Biochemist: Which surface does this nanobody cover on its target, a DUF3168 domain-containing protein from Sphingomonadaceae?

The target sequence is: MIDPSLPLQAAIFAALRSEGVVNVFATVPAGTALPWTVIGDDQILSAYESAEMYECFADVHVFGKKPQHKEQAALVMTALNAPIVIENFGIVEYGFEESRNVDEKDNQVGHVVMTFRFLVQPL

The starting nanobody, numbered sequentially along its chain, is: QVQLVESGGGLVQSGDSLRLSCTASGRTVSGWFLGWYRQAPGKRRELVADISPKGKPIYADSVKGRFTISRDNTKDTVYLQMNSLKPEDTAVYYCNAIDGRGIEAYWGKGTQVTVSS

In silico complex, binder last:
């Protein structure tokens, strides 16, 4: 049994950076100018029907000065439409699940959480 | 652990060129994303240029066409060629390295670039 969380993190990071999304971090360095994209937490669910499969939900957080956050989110959407490779896992299916706006204390900062769903199985 | 050491900064005139270098030690960074950020006084640290492990560059709009990022994986070194420098380019320039998984990130201590008119 192989945990898909770290390989999924790496696959998302590589896809975003390779497709030209800037300021992609797991932890944003202090003082970094907007916009930025943060690879957030994931949720891994067992999806047993006939084989060892995992249903993974990965959050990508986009921050930007309004309305630049919307432009950055569009770039993320496009980047994660490109082919994605997850080390040691085959992808059965994947895609965009949902996005939602989150209010920030600074009302000039936009924050979008984009959730992507991956159905994977160990190779 | 990775240590990043920048060099090549200095005082130049508007229109001049400079070349920055950043060398990584401790571990090889050939599979890592390498980049340059800058911070002017009173401003936040902003991306200047970034380069993938395979050599695909990304540039901030403010430097596109004037700056060129490159890397030499045999020396674990990333470069920033800065042409047609402007007073607005005055900042401390920081080297950045992020592993291929986006988990480990390291920063250099920075090198000052000052462009006088």
């Amino acid at each position: 049994m192989i945990d898909p969380s770290l390989p999924l993190q790496a696959a998302i990071f590589a896809a975003l950076r390779s497709e030209g999304v800037v300021n992609v971090f797991a932890t944003v360095p202090a003082g970094t100018a907007l916009p930025w994209t943060v690879i957030g937490d994931d949720q891994i669910l067992s999806a047993y029907e006939s084989a060892e499969m995992y249903e993974c939900f990965a959050d990508v957080h986009v921050f930007g000065k309004k309305p630049q956050h919307k432009e950055q989110a569009a770039l993320v959407m496009t980047a994660l439409n490109a082919p994605i490779v997850i080390e040691n896992f085959g992808i059965v299916e994947y895609g965009f699940e949902e996005s939602r706006n989150v209010d920030e204390k600074d009302n000039q900062v936009g924050h979008v959480v984009m959730t992507f769903r991956f159905l994977v199985q160990p190779l | 652990q990775v240590q990043l050491v920048e060099s090549g900064g200095g005082l130049v005139q508007s229109g001049d060129s400079l070349r920055l270098s950043c060398t990584a030690s401790g571990r090889t960074v050939s599979g890592w994303f390498l980049g340059w950020y800058r911070q002017a006084p009173g401003k936040r640290r902003e991306l200047v240029a970034d380069i993938s492990p395979k050599g695909k560059p990304i540039y901030a709009d403010s430097v596109k066409g004037r700056f060129t990022i490159s890397r030499d994986n045999t020396k674990d070194t990333v470069y920033l060629q800065m042409n047609s420098l402007k007073p607005e380019d005055t900042a401390v320039y920081y080297c950045n390295a992020i592993d291929g998984r986006g988990i480990e990130a390291y920063w250099g201590k920075g090198t000052q670039v000052t462009v006088s008119s």

Structural biologist: It covers a target helix carrying F13 and R17, and the following loop through F25 to A33. These structures, like every gain, loss or tie we discuss, are computed rather than measured.

Biochemist: What does I98V do in the nanobody's CDR3?

Structural biologist: It is predicted to be harmless. Isoleucine lies against target F13 and F25, while the shorter valine reaches only F13. With nothing gained, the starting sequence remains the working design.

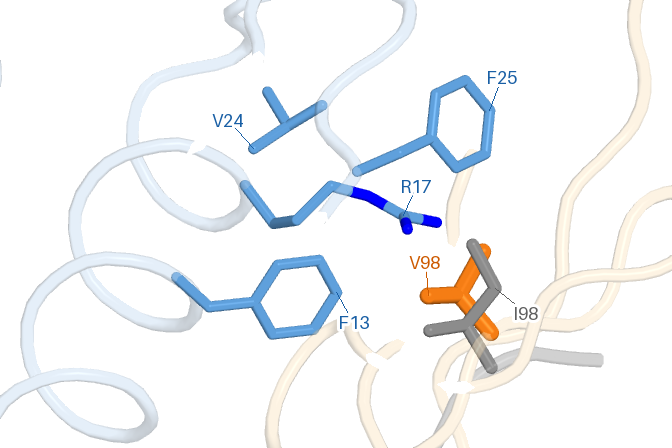
I98V with target F13, R17 and F25, showing the old side chain in gray, the new in orange and target residues in blue. Only one of the repeated predictions is pictured each time, with dashes for its possible hydrogen bonds; the text goes by what most predictions agree on, which may be fewer bonds.

Biochemist: And R101K, in the same loop?

Structural biologist: Predicted binding is about the same. Both positive residues rest on target A10, and the lysine design adds a backbone hydrogen bond to target Q9 without evident benefit. Arginine stays.

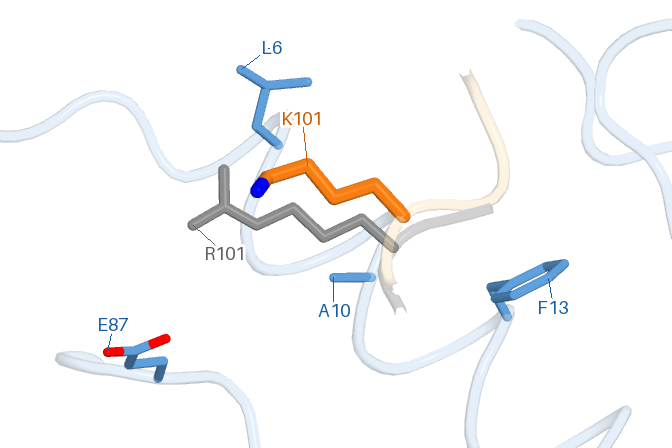
R101K with target L6, A10 and F13.

Biochemist: What about A105I, further along CDR3?

Structural biologist: That design is predicted to bind more tightly. Alanine has no lasting contact, whereas isoleucine reaches target F25, probably burying more of its hydrophobic ring. A105I joins the working design.

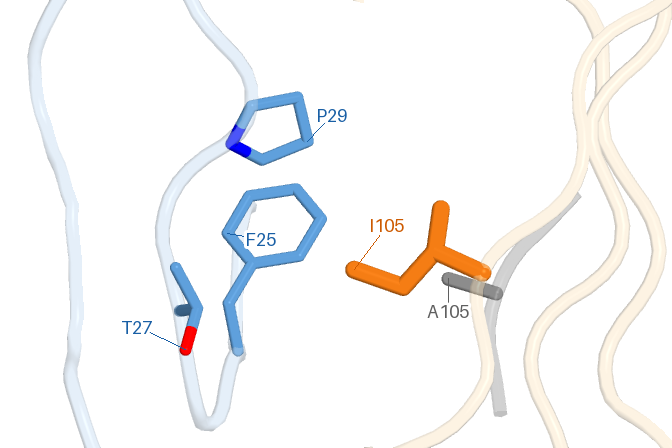
A105I with target F25, T27 and P29.

Biochemist: What happens with I105D?

Structural biologist: Predicted binding is weaker. Aspartate leaves target F25 and only grazes T27, as one might expect of a charge offered a nonpolar surface. Binder I98 also loses target F25, and binder Y37 loses its hydrogen bond to target N23. Isoleucine stays.

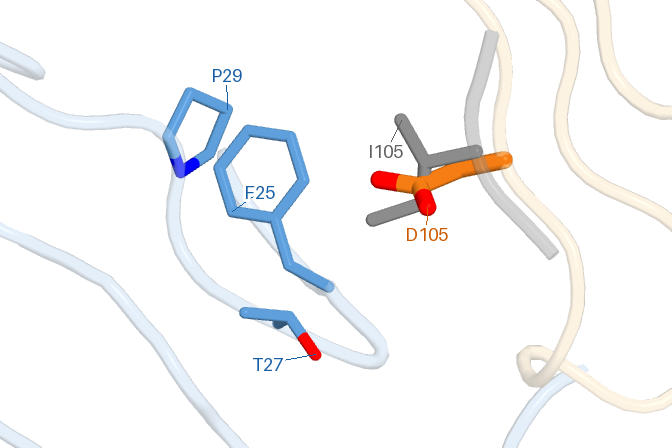
I105D with target F25, T27 and P29.

Biochemist: How does D99Y/R101P/I103Y fare in CDR3?

Structural biologist: It scores far below the working design and is dropped. Beforehand, binder D99 brushes target F13, binder I103 brushes target L6 and Q9, and binder R101 meets target A10 and makes a backbone hydrogen bond to Q9. The mutant cannot be placed reliably. Proline might distort the loop, or the tyrosines crowd it, but these effects cannot be separated.

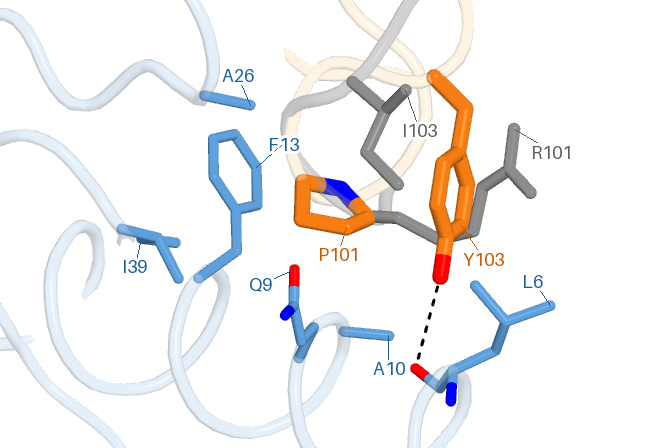
R101P and I103Y with target L6, Q9, A10 and F13.

Biochemist: And D50M/R101E/G102L?

Structural biologist: It is predicted to impair binding severely, so none is kept. In CDR2, methionine cannot maintain the salt bridge from binder D50 to target R17. Glutamate reverses the charge beside target A10, and leucine adds bulk where glycine skims target F13 and A26. Any could matter, and no dependable complex emerges to tell us which.

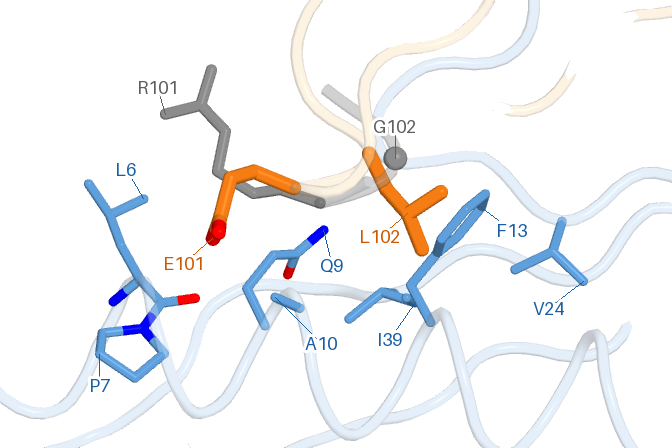
G102L and R101E laid onto the earlier design's pose, with target Q9, A10 and F13.

Biochemist: What does G102A do alone?

Structural biologist: It scores level with the working design. Faint contacts with target F13 and A26 give way to a faint one with Q9. A methyl group seems tolerable here, but glycine stays.

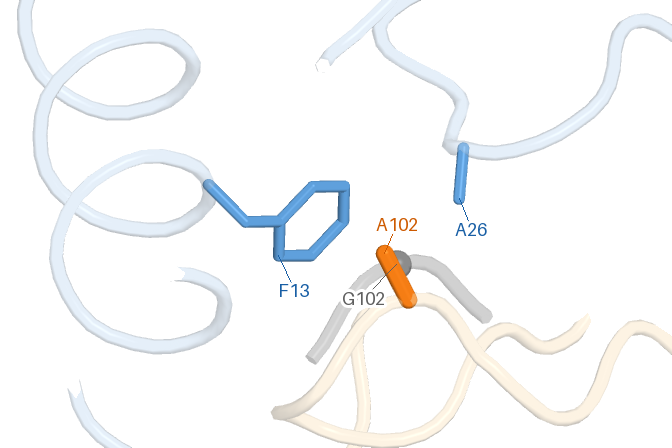
G102A with target F13 and A26.

Biochemist: How about I98F/R101K?

Structural biologist: Predicted binding is far weaker, and the pair is discarded. The nanobody's placement becomes uncertain. Since R101K was harmless earlier, suspicion falls on phenylalanine, which may be too bulky where isoleucine fits against target F13 and F25.

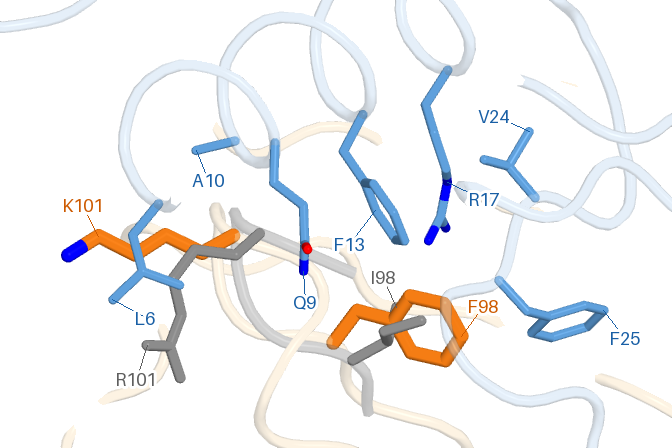
I98F/R101K with target A10, F13 and F25.

Biochemist: What comes of K56A/I103A/I105L?

Structural biologist: The combination is predicted to be very harmful and is not kept. Binder K56, in CDR2, gives up its hydrogen bond to the backbone of target S18. Binder position 103 remains marginal, while L105 keeps target F25 and adds P29. The lost bond is a plausible cause, though no mutation is isolated.

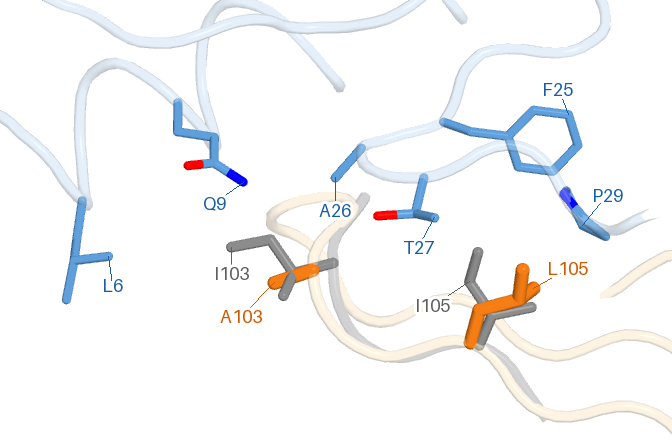
I105L and I103A with target Q9, F25, A26 and P29.

Biochemist: And F33I/D50E/R101L, spanning all three CDRs?

Structural biologist: This design is predicted to bind more weakly. Binder F33 lies against target F13 and R17, but isoleucine retains only F13, and binder Y37 loses its bond to target N23. Glutamate preserves the salt bridge to target R17, and leucine extends packing from target A10 to L6 and Q9. The losses apparently outweigh that gain, and the working design stands.

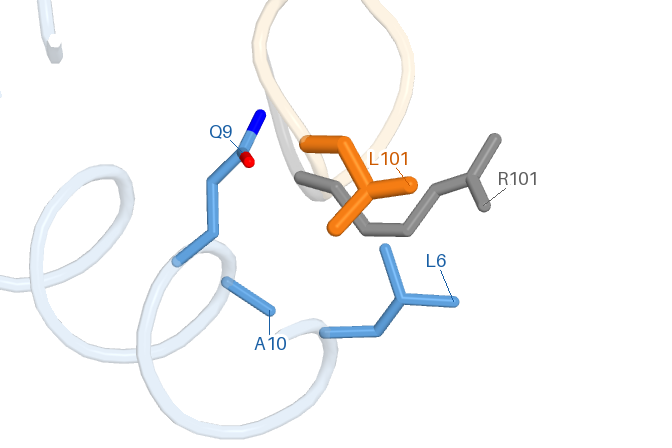
R101L with target L6, Q9 and A10.

Biochemist: What does I58L do in CDR2?

Structural biologist: It is predicted to improve binding. Isoleucine sits on target G20, while leucine covers both G20 and V22. Moving the branch outward seems to suit this nonpolar stretch of loop. I58L is carried forward.

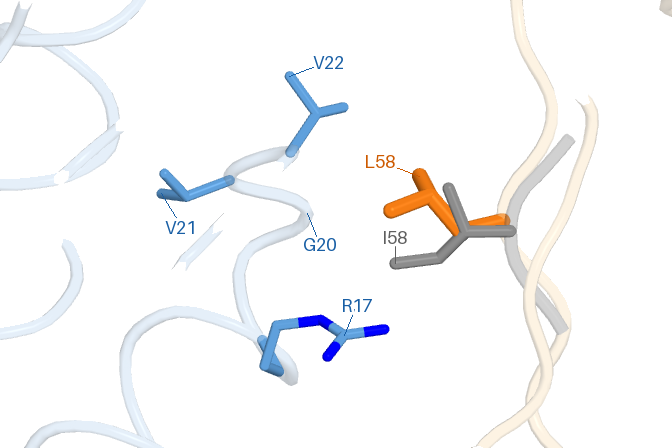
I58L with target G20, V21 and V22.

Biochemist: And S52N, also in CDR2?

Structural biologist: It scores below the working design, so serine stays. Serine has no stable partner, and asparagine merely brushes target S18. Elsewhere, binder G102 loses a backbone hydrogen bond to target A26, and binder I105 loses target P29, both contacts the working design now has. The local change doesn't explain those losses.

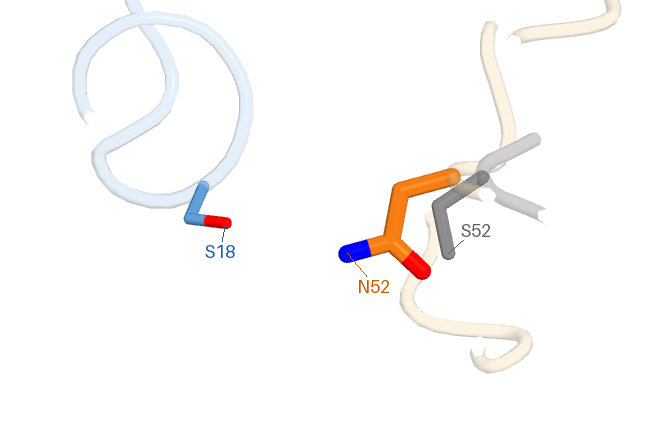
S52N with target S18.

Biochemist: How does I105S fare?

Structural biologist: Predicted binding is much weaker. Small, polar serine gives up target F25 and P29, and the bond from binder G102 to target A26 disappears. Together with alanine and aspartate, this suggests the position needs hydrophobic bulk. Isoleucine is retained.

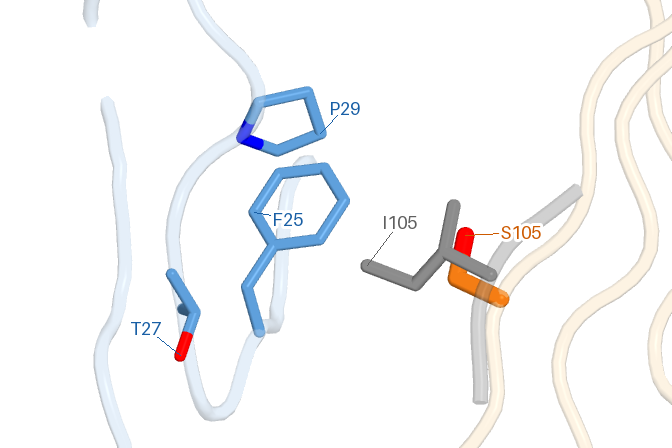
I105S with target F25, T27 and P29.

Biochemist: What about F33M/S52N?

Structural biologist: The pair is predicted to be helpful, and both enter the working design. Methionine keeps phenylalanine's contacts with target F13 and R17, asparagine now grazes target R17 and S18, and binder L58 gains contact with target R17. Since S52N alone scores lower, F33M makes the difference here, perhaps by flexing around the arginine. Whether it would help without asparagine is unknown.

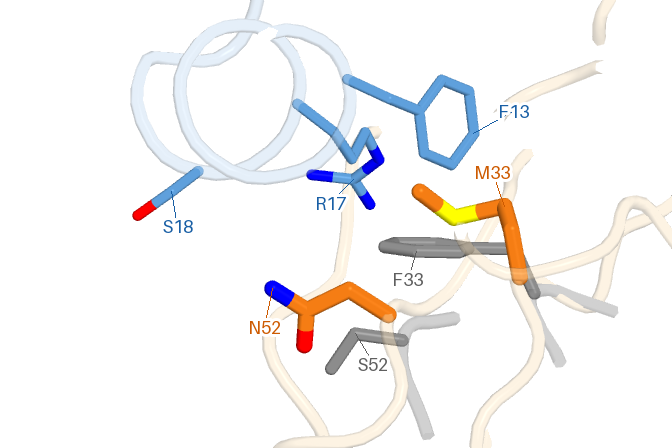
F33M/S52N with target F13, R17 and S18.

Biochemist: What happens with D50E/I98Y?

Structural biologist: It is predicted to bind far more weakly and is set aside. No trustworthy arrangement shows what becomes of the contacts with target R17, F13 and F25. Glutamate preserved the salt bridge earlier, whereas both designs with a ring at binder position 98 lose their placement. That points to tyrosine without clearing D50E.

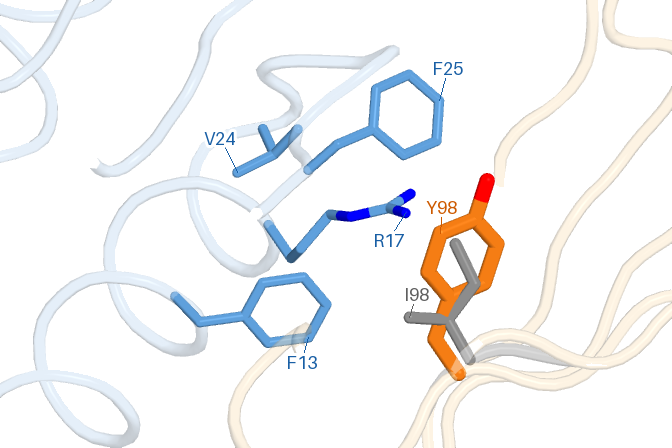
I98Y with target F13, R17 and F25.

Biochemist: And M33Y/K54D/I103L?

Structural biologist: It scores above the working design, and all three are kept. Tyrosine holds target F13 and R17, leucine rests on target Q9 as isoleucine did, and binder position 54 stays free of the target. Binder N52 gains hydrogen bonds to the backbone and side chain of target R17, although binder L58 leaves that arginine and binder G102 loses its bond to target A26. The new bonds may explain the gain, but no single mutation can be credited.

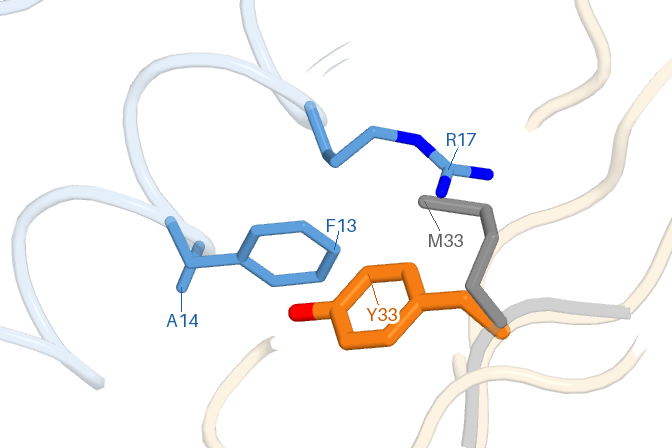
M33Y with target F13, A14 and R17.

Biochemist: Which design comes out best overall?

Structural biologist: The one carrying F33Y/S52N/K54D/I58L/I103L/A105I, whose predicted binding is far stronger than at the start, with a confidently modelled interface.

Its sequence is: QVQLVESGGGLVQSGDSLRLSCTASGRTVSGWYLGWYRQAPGKRRELVADINPDGKPLYADSVKGRFTISRDNTKDTVYLQMNSLKPEDTAVYYCNAIDGRGLEIYWGKGTQVTVSS

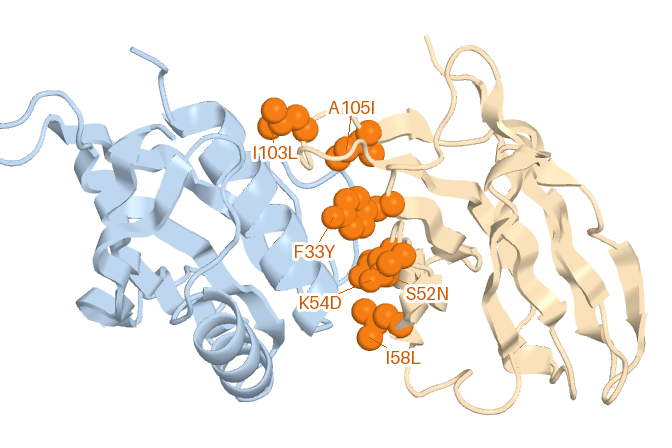
The whole final complex, with the target pale blue, the binder pale orange and side chains that differ from the start as orange spheres.

Biochemist: So what does this target want from a binder?

Structural biologist: The predictions favor surrounding target R17 with a salt bridge from binder D50, hydrogen bonds from N52 and packing from tyrosine or methionine at 33. The asparagine depends on context, being unfavorable when introduced alone.

They also favor aliphatic side chains on the nonpolar patches: binder isoleucine or valine at 98 against target F13, isoleucine at 105 against target F25 and P29, and leucine at 58 against target G20 and V22. Around these, binder K56 bonds to target S18 and binder R101 to target Q9. The nanobody framework contributes too, with Y37 bonding to target N23, W107 against target P29, and R44 and R45 holding target G31 to A33.

The clearest thing to avoid is a small or polar residue at binder position 105. Rings at 98, loss of the acid at 50 and loss of the lysine at 56 also look unfavorable, though that evidence comes only from combined mutations.